# Nanobody variants against a halobacterial Hsp20/alpha crystallin protein

The target is an Hsp20/alpha crystallin family protein from Halobacteria: MFDARFDDDEFVVTADVPGTSKDDLSIGIDPKTNDLVIGKNGTVLERVSLPWQSPEATRVWFNNGVLEVRVRPADP

The starting nanobody, numbered sequentially rather than by an antibody scheme: QVQLQESGGGLVQPGGSLRLSCAASGSGSSMRYVGWYRQVPGKERELVATIDSRGSTNFADSARGRFTISRGNAKNTVYLQMNNLKPEDTAVYYCWSLFPLGSGFGTWGQGTQVTVSS

Structure prediction before any mutation:
Amino acid sequence: MFDARFDDDEFVVTADVPGTSKDDLSIGIDPKTNDLVIGKNGTVLERVSLPWQSPEATRVWFNNGVLEVRVRPADP
Amino acid sequence: QVQLQESGGGLVQPGGSLRLSCAASGSGSSMRYVGWYRQVPGKERELVATIDSRGSTNFADSARGRFTISRGNAKNTVYLQMNNLKPEDTAVYYCWSLFPLGSGFGTWGQGTQVTVSS
């Protein structure tokens, strides 16, 4: 389960991953599809399309089963 | 972001072999899920091979039987062994990986050129 929204100039993705520890989670931006990819134990869990060609993460936060990732364009 | 560096590309004749390396920079880096992709100019990127954290592999039809993918001893390096290379394998090869949250984001490296020509 995830949610995505704009907050100012950033794209914010929030994912509920109950029963998952921080050490089980992994993330990355797939350069083929320009998706934010969230993985659990090395297996893809979710993919979220990003609105820019060269996105850059500005913040990654995880607490109590909720992951938040903030992304902005790398180039102006 | 964590940096990935591909190496091992070059010019080879048809039927030849190359071994590509993907290395992650960063202390304690662990590539959890690694994909090798390739791109011919003017075409979309194509998935070639994947390896997950348990060592389970998957291959595109064009690579099955000719390529293998493996992890290095330190788990911060992944190799793509390419055998019986064909002109159609000419492309820039990229690796991509997921990392644990504390290691930053996975991303492409700059790629390594593979050219198969007589």
């Amino acid at each position: 389960m995830f949610d995505a929204r704009f907050d100012d100039d950033e794209f914010v993705v929030t994912a509920d991953v109950p029963g998952t520890s921080k050490d089980d989670l992994s993330i990355g931006i797939d350069p083929k599809t320009n998706d934010l990819v969230i993985g659990k134990n090395g297996t893809v869990l979710e993919r979220v399309s990003l609105p820019w060609q060269s996105p850059e993460a500005t913040r990654v936060w995880f607490n109590n089963g909720v992951l938040e990732v903030r992304v902005r364009p790398a180039d102006p | 972001q964590v940096q990935l560096q591909e190496s091992g590309g070059g010019l080879v004749q048809p039927g030849g072999s190359l071994r590509l390396s993907c290395a992650a920079s960063g202390s304690g880096s662990s590539m959890r899920y690694v994909g090798w992709y390739r791109q011919v100019p003017g075409k979309e990127r194509e998935l070639v091979a994947t390896i997950d954290s348990r060592g389970s592999t998957n291959f595109a039809d064009s690579a099955r039987g000719r390529f293998t993918i493996s992890r290095g001893n330190a788990k911060n390096t992944v190799y793509l062994q390419m055998n019986n290379l064909k002109p159609e394998d000419t492309a820039v090869y990229y690796c991509w990986s997921l990392f644990p949250l504390g290691s930053g984001f996975g991303t492409w490296g700059q790629g390594t050129q593979v050219t198969v020509s007589s």

Every structure and effect described here comes from a model's prediction of the interface, with nothing measured.

## CDR3 and CDR1 along the target's I27 strand

Re: F99->Y with L101->P, this variant is predicted to bind more loosely than the parent (the best design so far, here the starting nanobody). In the parent, both CDR3 residues make backbone hydrogen bonds, F99 with target I27 and L101 with target L25. The leucine also rests against target K22, L25, I27, F62 and L67. Proline lacks a backbone NH and has less reach, which makes it the likelier problem, but the swaps are not separated and the variant has no reliable pose to inspect.

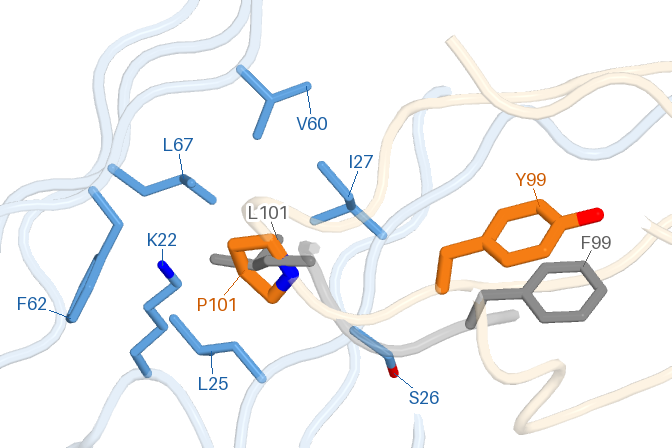
L101->P and F99->Y near target L25, I27, F62 and L67, with old side chains gray, new ones orange and target residues blue. Dashes in these pictures mark polar contacts in a single prediction; the discussion ignores those that don't recur across predictions.

The predicted affinity of the R32->T, S97->D variant comes out behind the parent's. R32, in CDR1, hydrogen bonds to the backbone of target D23, while S97, in CDR3, has no lasting contact. Threonine is probably too short for that bond, and aspartate adds a charge between the interface residues W96 and L98. With no dependable pose, either could be responsible.

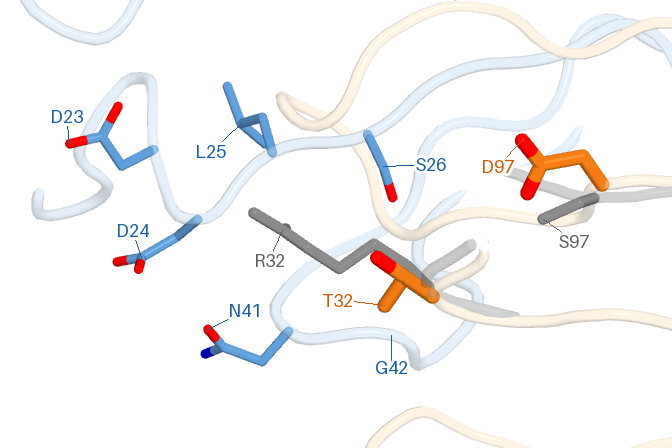
R32->T and S97->D laid onto the parent's pose, near target D23, S26 and G42.

Here's the takeaway for W96->F with L101->S: predicted binding deteriorates. W96, in CDR3, lies across target G28, I29, D30, P31 and V37 and hydrogen bonds to the I29 backbone. Phenylalanine has a smaller ring and no side-chain donor, while serine leaves a small polar group where L101 meets a largely hydrophobic patch. Both are plausible losses, and the model cannot place this variant with confidence.

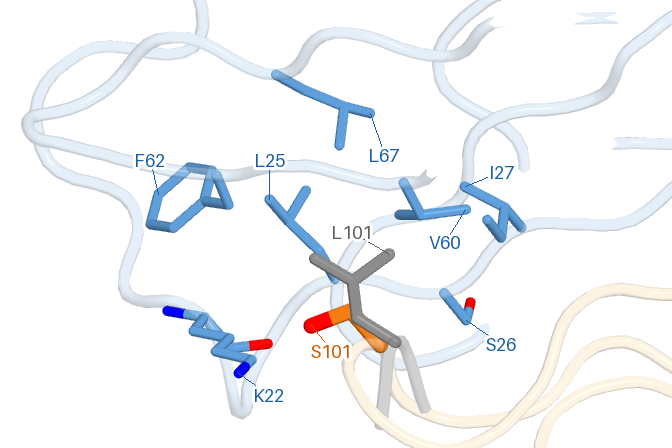
L101->S laid onto the parent's pose, facing target L25, I27, F62 and L67.

For W96->S alone, the computed verdict is detrimental. No trustworthy complex emerges, but this time the effect belongs to one position. Serine can still hydrogen bond, yet it cannot cover the target's G28 to P31 stretch, so the broad face of the tryptophan ring probably matters.

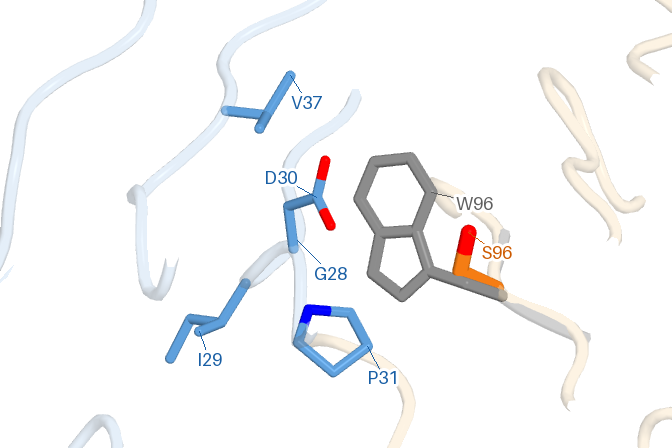
W96->S laid onto the parent's pose, beside target G28 to P31 and V37.

Per the model, binding after L98->G moves downward from the parent. L98, in CDR3, sits against target I27 and V37. Glycine removes that hydrophobic side chain and loosens the backbone right beside the bond from F99 to target I27. The resulting pose is uncertain, and both effects may contribute.

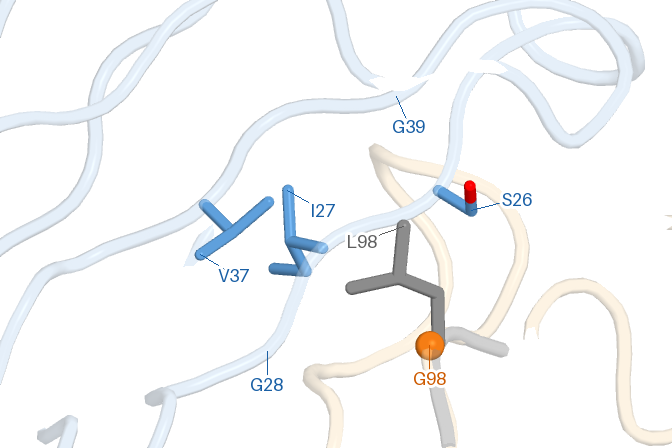
L98->G laid onto the parent's pose, near target I27 and V37.

Against the target, F99->G makes for a worse predicted binder. The parent's F99 engages target I27 through its backbone, which glycine could in principle also do, so contacts alone don't explain the result. The variant has no settled pose. One possibility is that glycine makes this stretch too flexible to pair with the target strand.

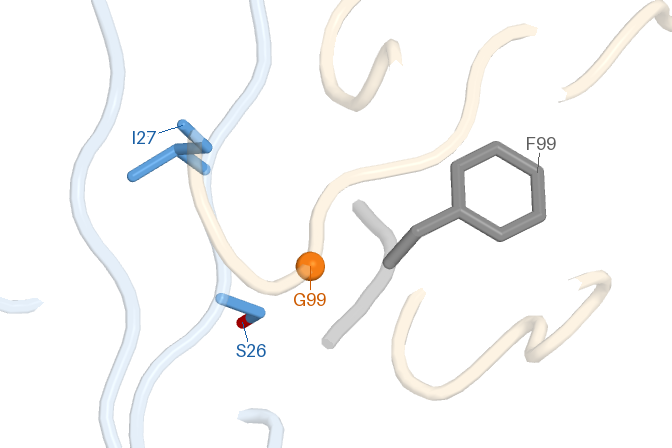
F99->G laid onto the parent's pose, next to target S26 and I27.

Re: R32->T with F99->A, the variant is predicted to bind far more tightly, and it becomes the parent. A99 keeps the backbone bond with target I27, so that pairing does not need an aromatic ring. Binder position 32 gives up its bond to target D23 and settles against the target's G42 and T43.

Other contacts shift too. Binder Y33 now touches and hydrogen bonds to target D30. In the framework, L47 takes over from Y37 against target K32, and R45 lets go of target P31. The smaller side chains may let the nanobody seat differently. Neither swap can take the credit alone, especially since R32->T also appears in the weaker S97->D variant.

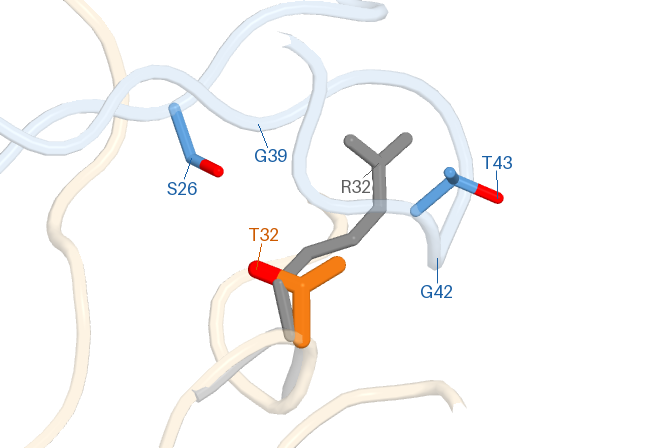
R32->T near target G42 and T43, with the old binder laid onto the new pose.

The modelled affinity of the T32->L, P100->G variant comes out far behind this new parent. Binder T32 fits against target G42 and T43, where a bulkier leucine may be crowded. P100, in CDR3, only grazes target L25 and S26, but its ring could stiffen the loop between A99 and L101. The pose is too uncertain to distinguish crowding from lost rigidity.

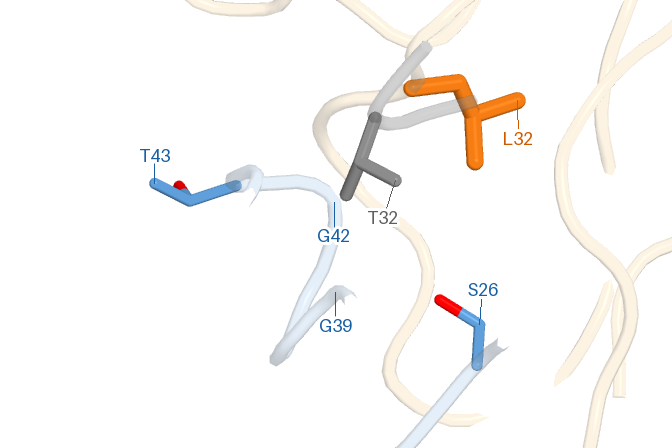
T32->L beside target S26, G39, G42 and T43.

## The hydrophobic patches and the rim around target D30

Here's the takeaway for G104->Y with F105->Y: predicted binding deteriorates sharply, leaving no credible pose. In the parent's CDR3, G104 just brushes target I27. F105 nestles among target I27, G28, I29, L36, A57, V60 and V69 and pairs its backbone with I29. A tyrosine hydroxyl may find no partner in those nonpolar surroundings, and replacing G104 with a large ring could separately distort the loop.

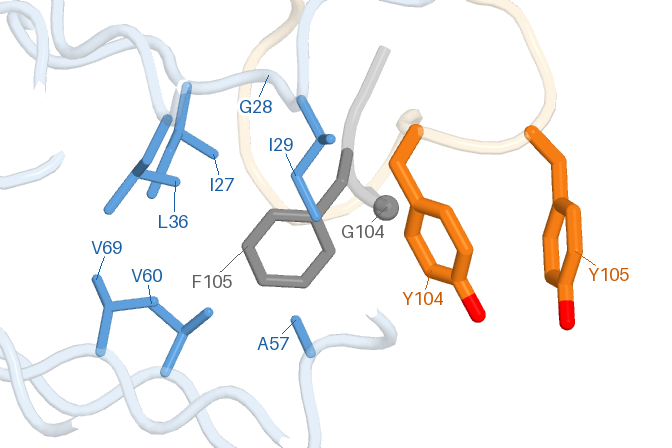
F105->Y and G104->Y laid onto the parent's pose, near target I27, I29, L36, V60 and V69.

For L101->R, the computed verdict is strongly detrimental. The parent's leucine contacts target L25, I27, F62 and L67, along with K22. Arginine would bring a positive charge to a mostly greasy site with a lysine at its edge. No reliable pose confirms that explanation, but this swap comes alone, and it agrees with the earlier proline and serine variants in favoring leucine.

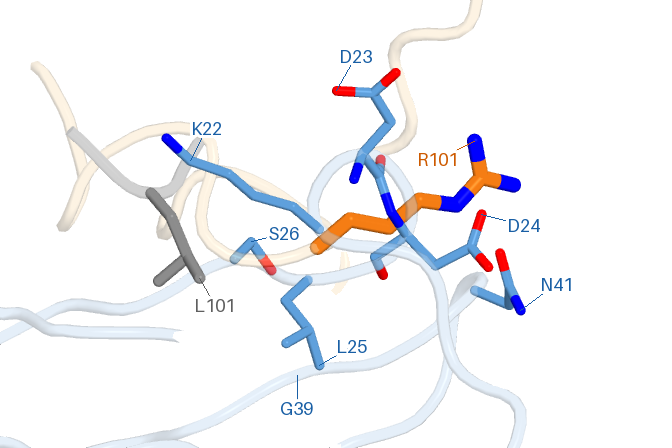
L101->R laid onto the parent's pose, near target K22, D23, D24 and L25.

Per the model, binding after Y33->H with W96->F moves steeply downward. Y33, in CDR1, lies against target D30 and hydrogen bonds to both D30 and the target's R47. Histidine is shorter and may not reach those partners, while phenylalanine would cover less of target G28 to P31 than W96 does. The model finds no convincing arrangement, and the loss cannot be divided between the swaps.

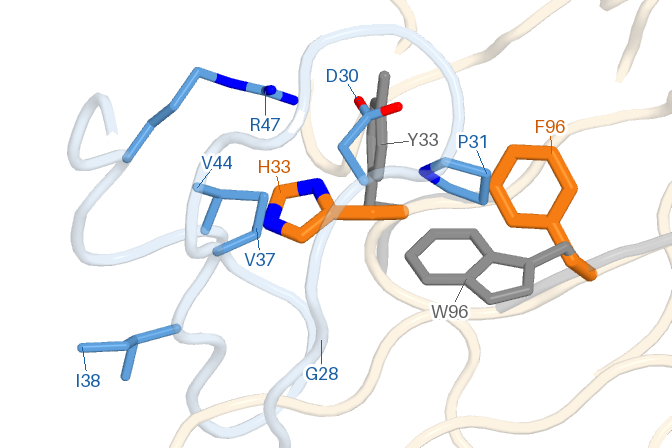
Y33->H and W96->F laid onto the parent's pose, around target D30, P31 and R47.

Against the target, P100->L with F105->H makes for a much worse predicted binder, again without a secure pose. Histidine keeps a ring at position 105 but puts polar nitrogens among target I27, I29, V60 and their neighbors. Leucine at 100 gives up proline's rigidity where the parent hardly contacts the target. Both variants with a more polar ring at 105 fare badly, although each carries a second swap.

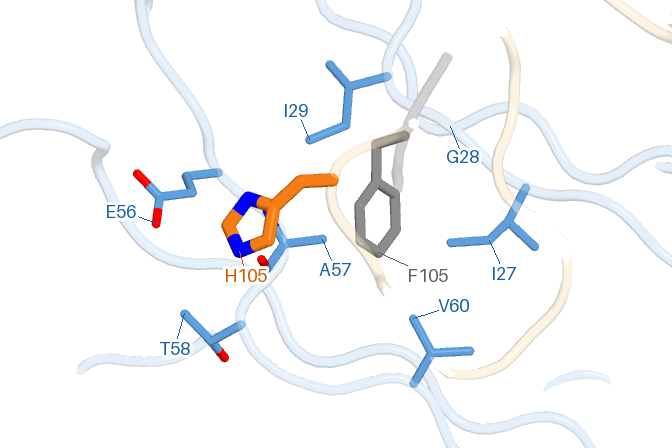
F105->H near target I27, I29, A57 and V60.

## The target's G42 loop and the edges of the strand

Re: S53->I with A99->F, predicted binding is far looser than the parent's. S53, in CDR2, hydrogen bonds to the backbone of target G42 and V44. Isoleucine has no hydroxyl and merely rests against G42. The restored F99 keeps the backbone bond with target I27.

Meanwhile, binder T32 leaves target G42 and T43 to touch and hydrogen bond to target S26, and binder Y33 loses its bond to target D30 while gaining contact with V44. This partly undoes the arrangement that arrived with R32->T and F99->A. The lost hydroxyl, the returning ring or both could be the cause.

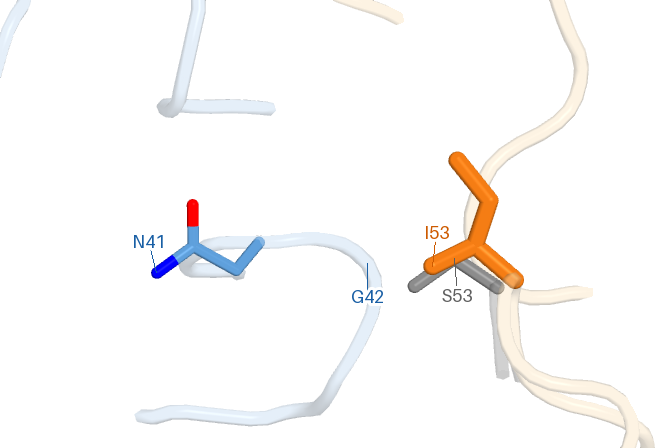
S53->I beside target N41 and G42, with the old binder laid onto the new pose.

The predicted affinity of the binder's G28->S variant comes out about even, and the parent stays. This CDR1 glycine only skims target D23, and serine makes no persistent contact, as expected of a peripheral position. Binder S53 also loses its bond to the target V44 backbone, which suggests that this particular bond is dispensable.

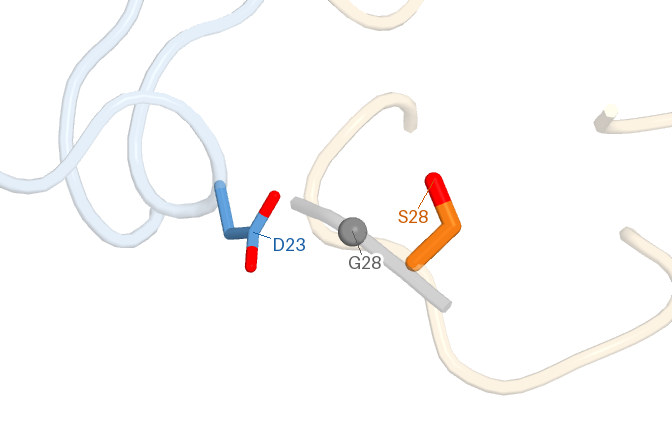
The binder's G28->S swap near target D23.

Here's the takeaway for W96->H: modelled binding deteriorates badly, and the pose becomes unreliable. In this parent, W96 covers target G28, I29, D30 and P31. Histidine offers a ring and an NH, but it is smaller and more polar. Taken with the serine and phenylalanine variants, this suggests that the site favors tryptophan's large surface.

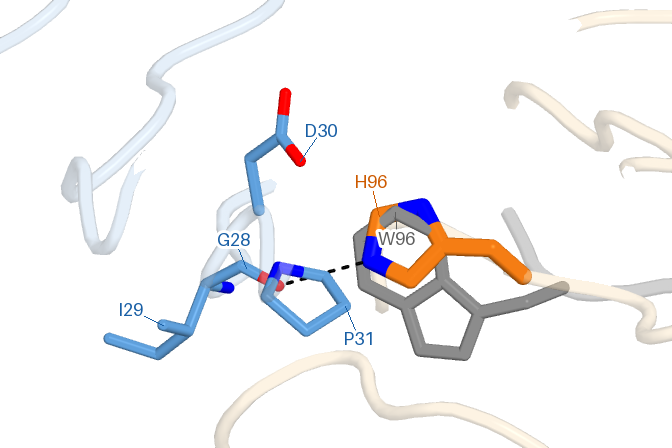
W96->H facing target G28, I29, D30 and P31.

For T32->S, the computed verdict is beneficial, and this variant becomes the parent. Serine keeps threonine's contacts with target G42 and T43. The gains appear in CDR3, where L101 regains its backbone bond with target L25 and adds contact with target V60. Removing a methyl group may let the binder settle more closely, which would also fit the poor showing of the variant with leucine at 32.

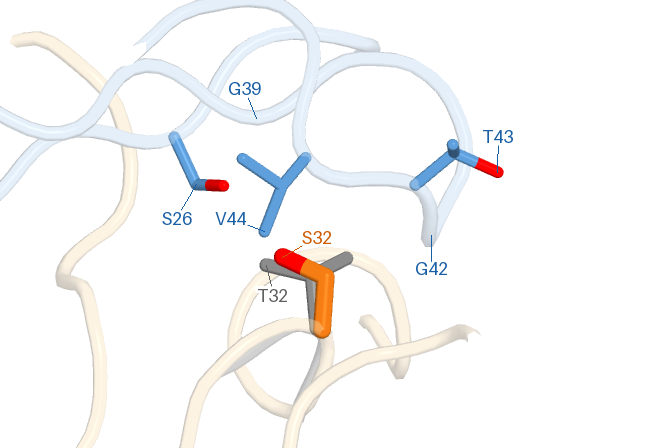
T32->S beside target G42, T43 and V44.

Per the model, binding after L98->I with G106->E moves far downward, so neither swap is kept. L98 lies against target S26, I27 and V37, and isoleucine branches closer to the backbone, which may spoil that fit. G106, in CDR3, lightly touches target I27 and G28, where a charged glutamate may have little room. Without a dependable pose, both explanations remain open.

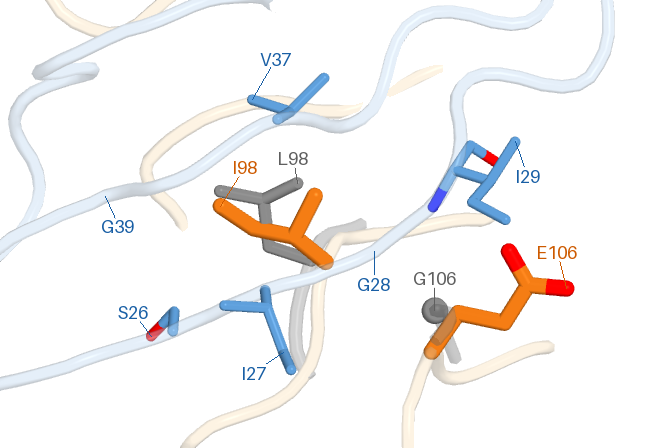
L98->I and G106->E near target S26, I27, G28 and V37.

## The interface as a whole

The best design overall carries R32->S (by way of threonine) and F99->A. It is predicted to bind far better than the starting nanobody, with moderate confidence in the modelled interface.

Its sequence is: QVQLQESGGGLVQPGGSLRLSCAASGSGSSMSYVGWYRQVPGKERELVATIDSRGSTNFADSARGRFTISRGNAKNTVYLQMNNLKPEDTAVYYCWSLAPLGSGFGTWGQGTQVTVSS

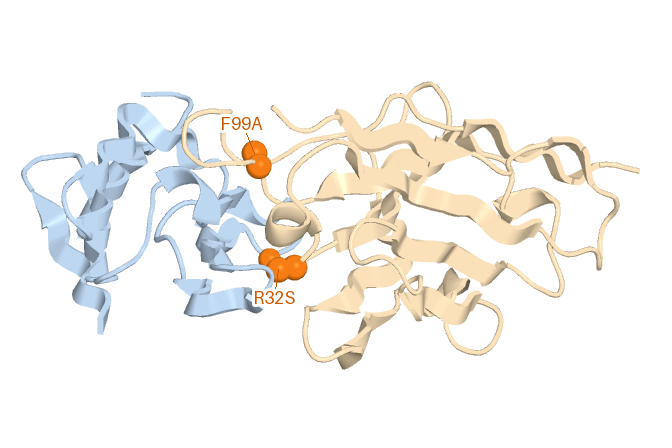
The final complex, with the target pale blue, the binder pale orange and side chains that differ from the start as orange spheres.

The predictions favor a CDR3 that pairs with the target's strand, through backbone bonds from binder A99, L101 and F105 to target I27, L25 and I29, respectively. Hydrophobic side chains surround that pairing: W96 over target G28 to P31, L98 against I27 and V37, L101 toward F62 and L67, and F105 among L36, V60 and V69. Single swaps support keeping W96, L98 and L101, while the case for F105 rests on its contacts and on paired swaps.

At the rim, the predictions favor a small serine at binder position 32 against target G42 and T43, alongside alanine at 99. Binder Y33 appears well suited to bonding with target D30 and R47, though it is never swapped alone. The changes to avoid are smaller residues at binder position 96, glycine at 98 or 99, and a charged arginine at 101. More tentatively, the predictions also disfavor polar rings at 105, bulk at 32, and replacing P100, S53 or the CDR3 glycines.